Designing a minibinder against a BLUF domain-containing protein

The target is a BLUF domain-containing protein from Aquabacterium soli, possibly just one domain of it.

Target sequence: MNAAWRRFRTMPLKRLIYVSQAAAAMSAPDLQRLQSLSERNNRRQDITGALGFTGRYFIQCIEGRAEPIDTLMRRIAADTRHTAVLELCTVDADRRLFDQWSMRYFDSHALDDDVHQVHQAGQRDPARAQWLIDRMTEFLQPGHSLHRL

The site combines the target's N-terminal stretch, including the aromatic Trp5 and Phe8, with residues further along the chain. It is rich in positive charge, from Arg7, Arg9, Arg43, Arg44, Arg65 and Arg96, and also holds acidic residues such as Asp46 and Asp99.

The binder is a helical protein of 86 residues that starts as: MEDALSLIRAMLRLIAADPGGNGEVADFINENYSPEDQEVLRLIERLARREIRRRGFRPSEVDDLSYSELEELAEAVVDAVDREYE

Co-folded model of the target and the binder:
Amino acid sequence: MNAAWRRFRTMPLKRLIYVSQAAAAMSAPDLQRLQSLSERNNRRQDITGALGFTGRYFIQCIEGRAEPIDTLMRRIAADTRHTAVLELCTVDADRRLFDQWSMRYFDSHALDDDVHQVHQAGQRDPARAQWLIDRMTEFLQPGHSLHRL
Amino acid sequence: MEDALSLIRAMLRLIAADPGGNGEVADFINENYSPEDQEVLRLIERLARREIRRRGFRPSEVDDLSYSELEELAEAVVDAVDREYE
């Protein structure tokens, strides 16, 4: 009993970021529905994260236990609202970056050129992944000034 | 400690979906975990339901908790499991 409990207490979380090409134009109501569905599903599995849309691309960072994350990524890969899903980076994490949100949407239109370049490169890119994560966390930090970038 | 809190928050949400204890949580545990892990998860379910009762609310009300209320409840369940293994 103690060995299994100790294992649960020390197992790292998985954090993953991907970019993908939207299959069609997304209206504000479309994005709201997607955010709401993602939030409900993620809450059940204690997945936290953030979702952005640049006008052409989705960018999403998710974090949680490995099995729920892997299951969610299979659903994401099969989702017809986007194509060309490119996982940029997956790491073991010691703590959450988005712990207050089952899914937080943020406007990513300012990142469109950066995301386009990363997506066109077509390769895993931990440095660009971290750069994008930093942009996402800056917007969502409690008490910081909002930046248009 | 993060993985344990994550596991317990997920368990609390499963309990909210099976407030009467009609076996849905037990079925989930049996289907998704090894026999070794199942014992710990059954203990977690028991202690979580006990803590909910001690606080005087119904299991279905877990879905109405704020983030900090859920975090506090999950921490209390972690503490209860720790005490069982002392």

All structures and outcomes here are computed rather than measured, so every effect on binding is a prediction. Each mutant is made from, and compared with, the working design, meaning the best one so far. At first that is the starting sequence, which has no reliable placement on the target.

What effect does Y85S have on binding to the target? Predicted binding is essentially unaltered, and the replacement is not kept. Serine swaps a large aromatic ring in the binder's fifth helix for a small polar group. Neither version settles on the target, so there are no contacts to compare.

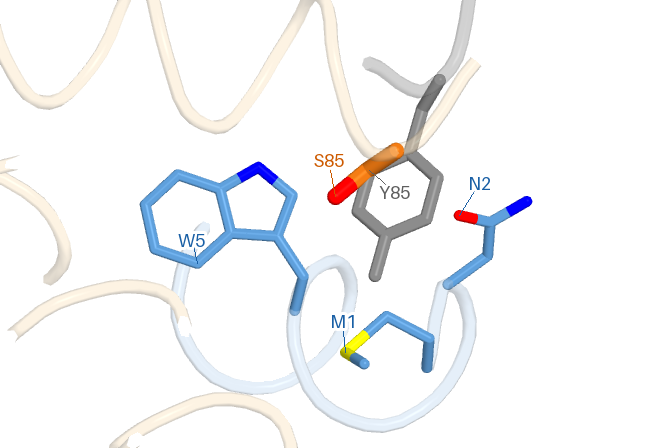
Y85S beside target Met1, Asn2 and Trp5, with the old side chain in gray, the new one in orange and target residues in blue. In every panel, a dashed line is a polar contact in that particular model; the description keeps to bonds found in a majority of the models.

Does L7F/D37K leave the binder's affinity intact? No, predicted affinity drops, and both replacements are discarded. One enlarges a hydrophobic side chain in the first helix, and the other reverses a charge in the third. With no dependable complex before or after, the loss cannot be traced to a contact or to either change alone.

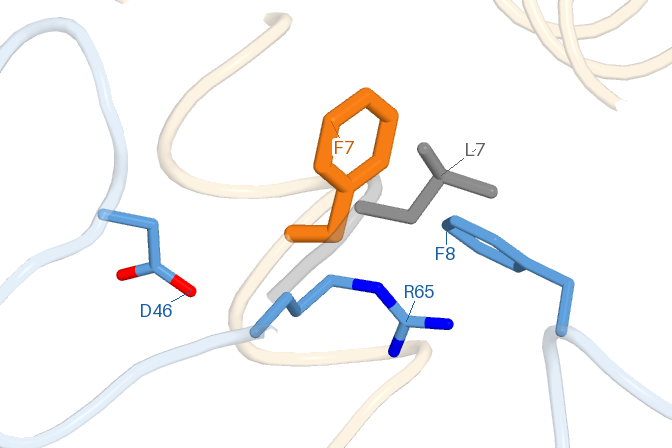
L7F shown with target Phe8, Asp46 and Arg65.

Does D82N bring about stronger binding than the working design has? No, modelled binding is about the same, so aspartate stays. Asparagine preserves the shape of this fifth-helix residue while removing its charge, and the binder's position remains uncertain.

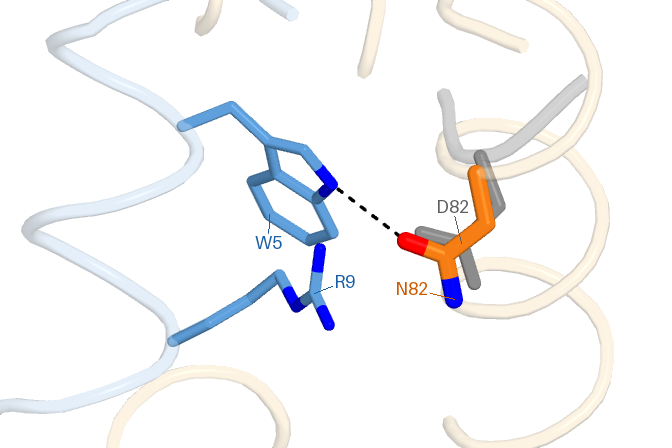
D82N shown with target Trp5 and Arg9.

How does E36A affect binding? The predicted effect is neutral, and the mutant is set aside. Alanine generally suits a helix, but trimming this glutamate from the binder's third helix yields no defined interface.

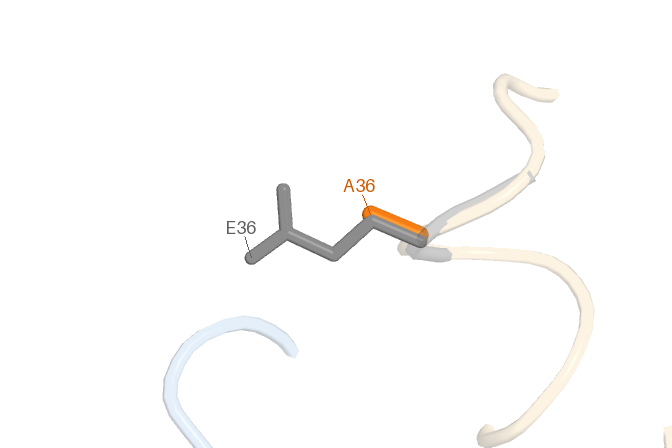
E36A, with the old binder overlaid on the new pose and no target residue near enough to draw.

Does affinity survive D82W? No, computed affinity falls, and the working design stands. A bulky indole replaces a small acid in the fifth helix. Neither version docks convincingly, so contacts cannot explain the decline.

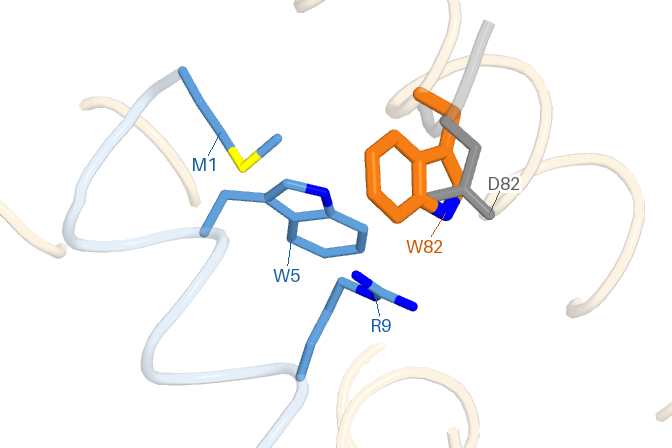
D82W shown with target Met1, Trp5 and Arg9.

Does A4S strengthen binding? No, predicted binding roughly matches that of the working design, which keeps its alanine. Serine adds a hydroxyl near the start of the first helix, with no clear binding arrangement either way.

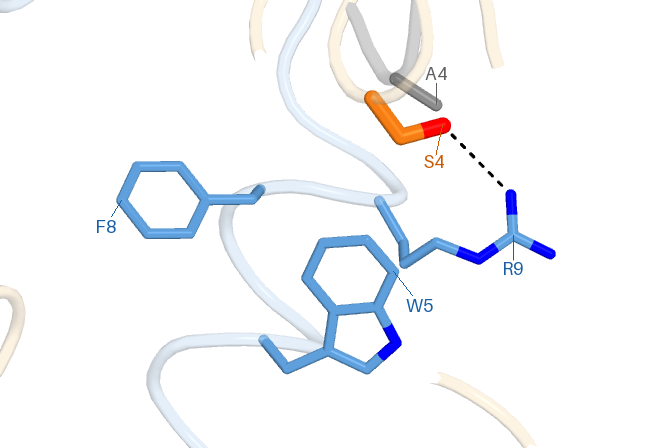
A4S shown with target Trp5, Phe8 and Arg9.

What does I44V do to binding? It makes little predicted difference and is not carried forward. Valine shortens a branched hydrophobic side chain in the third helix by one carbon, and where the binder sits is still unresolved.

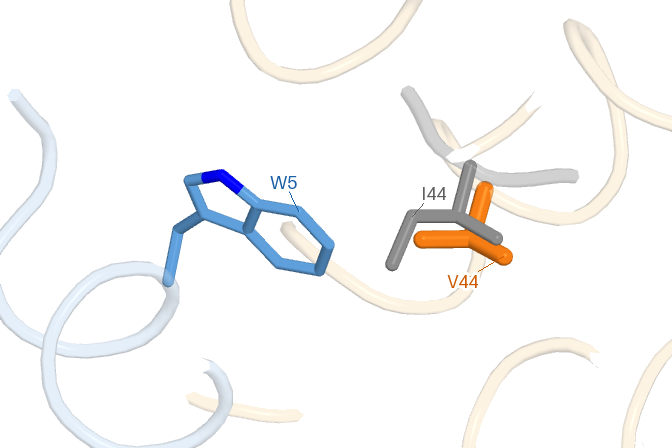
I44V shown with target Trp5.

Does D3L/R13F leave affinity as it is? No, predicted affinity actually increases greatly, and this mutant becomes the working design. Two charged residues in the first helix turn hydrophobic, and the previously unplaced binder takes up a definite position. Its Leu3 rests against target Phe8, Met11 and Arg65, while its Phe13 lies against target Arg43 and Arg44.

Arginine offers a flat guanidinium group and a hydrocarbon stem, both reasonable partners for an aromatic ring, whereas the binder's former Arg13 may have been repelled there. Leucine plausibly covers nonpolar surface better than aspartate. Because the replacements arrive together, neither can take the credit alone.

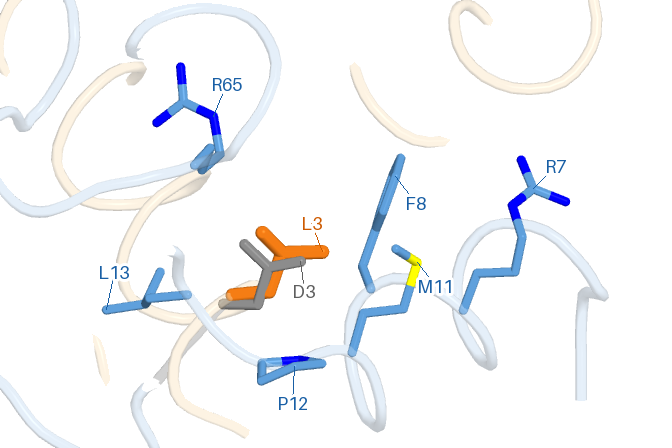
D3L shown with target Arg7, Phe8, Met11, Pro12, Leu13 and Arg65.

Does D82W give stronger binding in this new background? No, predicted binding weakens sharply, and the mutant is rejected. In the working design, binder Asp82 forms a hydrogen bond with target Trp5 and a salt bridge with target Arg9. With tryptophan, the binder no longer has a trustworthy placement. Losing the carboxylate is a likely cause, and the added bulk may contribute.

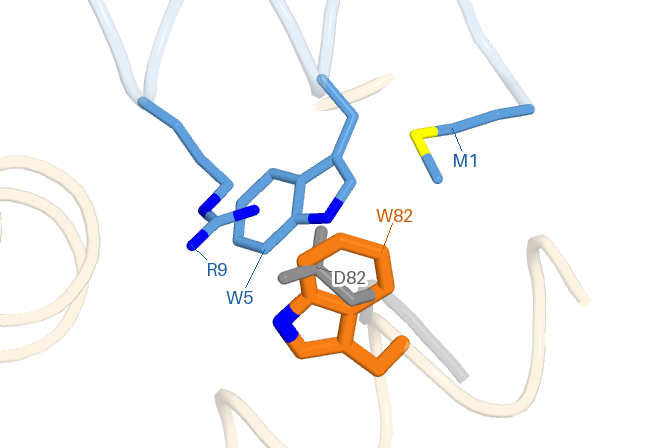
D82W in the new background, shown with target Met1, Trp5 and Arg9.

What is the effect of R9K on binding? It is favourable: predicted binding improves, and lysine is carried forward. In the binder's first helix, both the old arginine and the new lysine touch target Asp46 and form a salt bridge with it, close to the like charge of target Arg96. These unchanged contacts do not explain the gain, although lysine's smaller charged group may be easier to accommodate there.

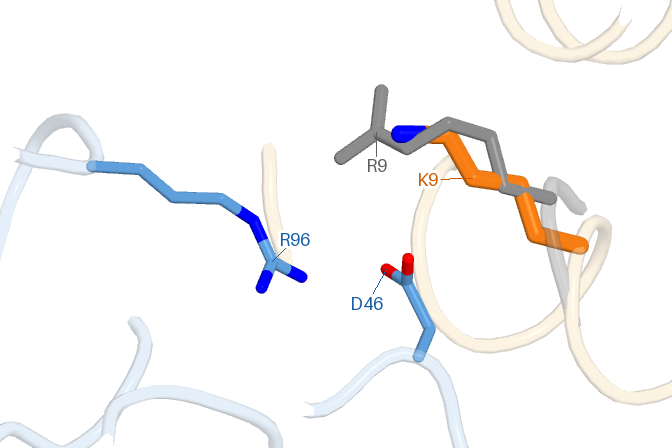
R9K shown with target Asp46 and Arg96.

Does D82R preserve the binder's affinity? No, predicted affinity drops steeply, so Asp82 stays. Its links to target Trp5 and Arg9 give way to a complex that cannot be modelled with confidence. Arginine would bring positive charge up to target Arg9, but uncharged tryptophan also does badly, which suggests a shared problem: a large side chain replacing a small, well-paired acid.

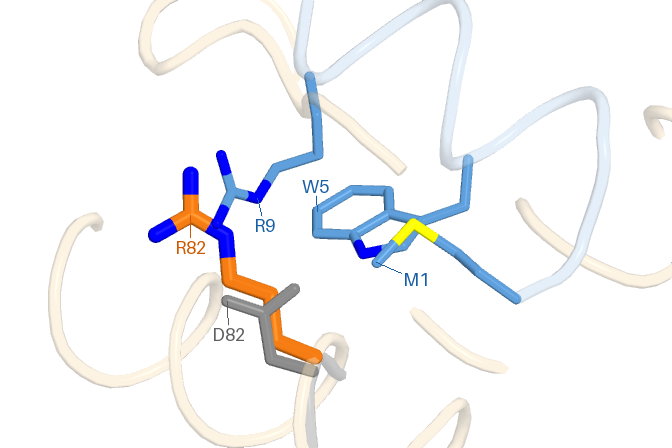
D82R overlaid on the earlier design's pose, shown with target Met1, Trp5 and Arg9.

Does A10E bring about stronger binding? Yes, stronger binding is predicted, and the replacement joins the working design. Binder Ala10, in the first helix, only grazes target Arg44 and Arg65, whereas glutamate reaches Arg65 to form a salt bridge. Binder Ser6 loses its hydrogen bonds to that same arginine, so the new charge pair appears to outweigh what it displaces.

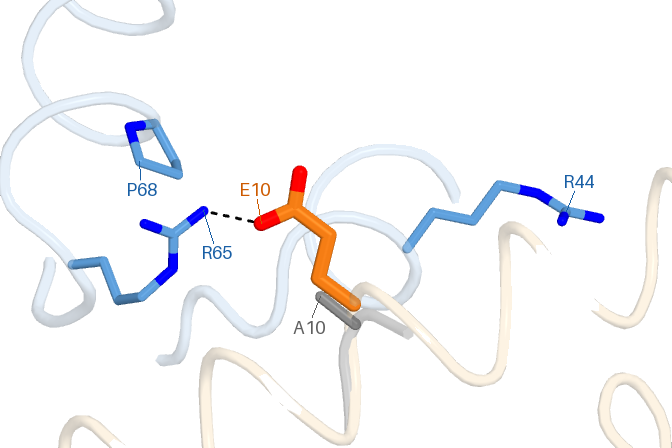
A10E shown with target Arg44, Arg65 and Pro68.

How does binding respond to L3S/N30D? Modelled binding improves, and both replacements are kept. Binder Leu3 leans on target Phe8, Met11 and Arg65. Serine retains contact with Met11 and adds hydrogen bonds to the backbone of target Met11 and Pro12. Meanwhile, target Phe8 gains packing from binder Leu41 and loses it from binder Ala4.

A small hydroxyl may suit this loop because loop backbones often leave polar groups available. Binder position 30, in the second helix, has no lasting target contact as either residue. Serine is thus the more visible explanation, but it is not tested alone, and extra negative charge could also help near so many arginines.

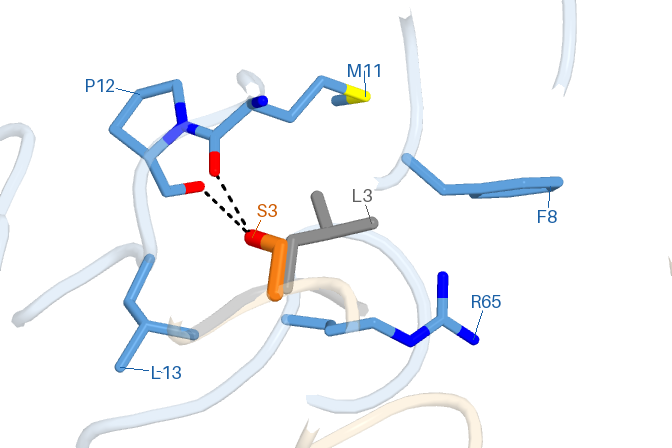
L3S shown with target Phe8, Met11, Pro12, Leu13 and Arg65.

Is affinity intact after L7E? No, expected affinity drops, and leucine is retained. Binder Leu7, in the first helix, nestles against target Phe8 and Arg65. Glutamate keeps the Arg65 contact and adds a salt bridge, but gives up Phe8. Binder Ala4 regains packing on that ring, while binder Tyr67 loses its packing and hydrogen bond with target Asp99. Hydrophobic cover for Phe8 seems worth more at this position than another charge pair.

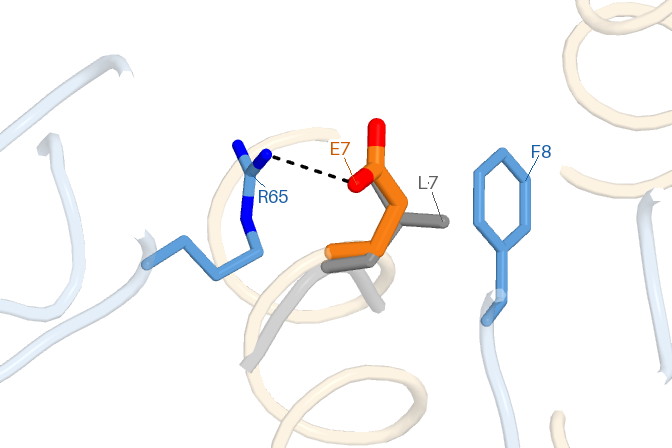
L7E shown with target Phe8 and Arg65.

Does K9M/D63G bind more strongly than the working design? No, predicted binding weakens, and neither replacement is adopted. Methionine still touches target Asp46 but cannot form lysine's salt bridge. In the fourth helix, binder Asp63 has a salt bridge to target Arg44 and a backbone hydrogen bond to target Arg43, whereas glycine merely brushes Arg43.

Elsewhere, binder Ile44 gains contact with target Trp5, while binder Ser6 and Tyr67 lose packing on target Asp46 and Gln100, respectively. The missing charge pairs probably matter, though this mutant cannot separate their costs.

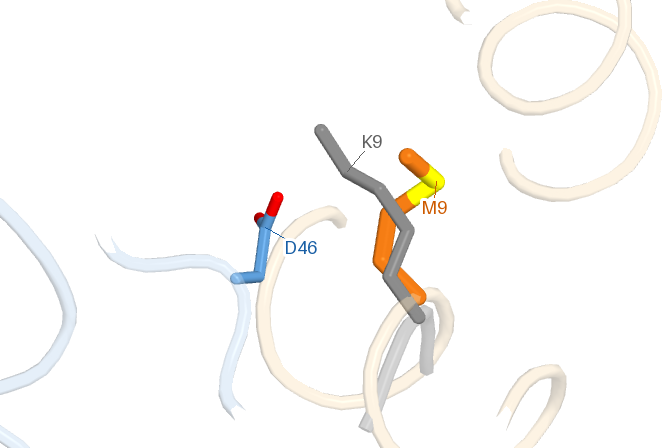
K9M shown with target Asp46.

What effect does K9A have by itself? It is unfavourable: computed binding suffers, and lysine stays. Alanine remains against target Asp46 without the salt bridge. Binder Phe13, Tyr67 and Leu70 pick up contact with target Trp101, but binder Ser6 loses packing on Asp46, and Tyr67 loses its hydrogen bond to the target's Asp99 backbone and its packing on Gln100. This single replacement shows that the lysine matters in the model, probably through its charge.

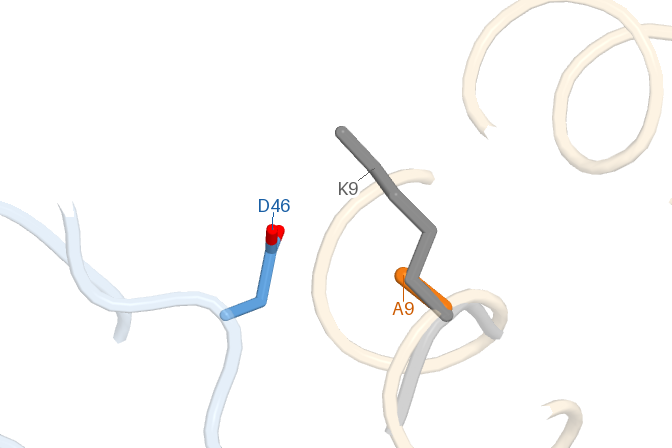
K9A shown with target Asp46.

The best design overall is the one produced by L3S/N30D. Relative to the start it carries D3S/R9K/A10E/R13F/N30D, has a confidently modelled interface and is predicted to bind far better.

Final sequence: MESALSLIKEMLFLIAADPGGNGEVADFIDENYSPEDQEVLRLIERLARREIRRRGFRPSEVDDLSYSELEELAEAVVDAVDREYE

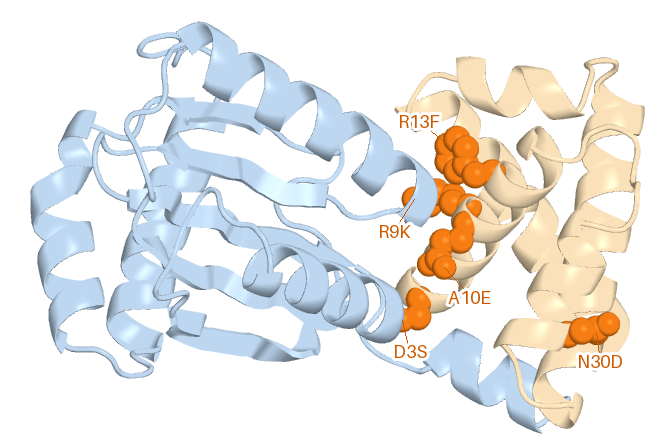
The whole final complex, with the target in pale blue, the binder in pale orange and side chains that differ from the start as orange spheres.

What does this target want from a binder? The predictions favour a first helix that matches its neighbours one by one. That means a small hydrogen-bonding residue at position 3 for the backbone of target Met11 and Pro12, leucine at 7 for target Phe8, lysine at 9 for target Asp46, glutamate at 10 for target Arg65, and an aromatic ring at 13 for target Arg43 and Arg44. The evidence for positions 3 and 13 comes from paired replacements and is less direct.

Beyond that helix, the predictions favour keeping binder Asp82 against target Trp5 and Arg9. In the final model, binder Val40, Val78, Val81 and Tyr85 also surround Trp5, and binder Val40 and Leu41 cover Phe8. Binder Asp37 and Asp63 pair with target Arg7 and Arg44, respectively, and binder Tyr67 meets the target's Asp99 loop.

The changes to avoid, by the same predictions, are a bulky or positive residue at binder position 82, an uncharged one at 9 and an acid at 7. Even on this arginine-rich site, an added salt bridge may not repay the loss of a hydrophobic contact.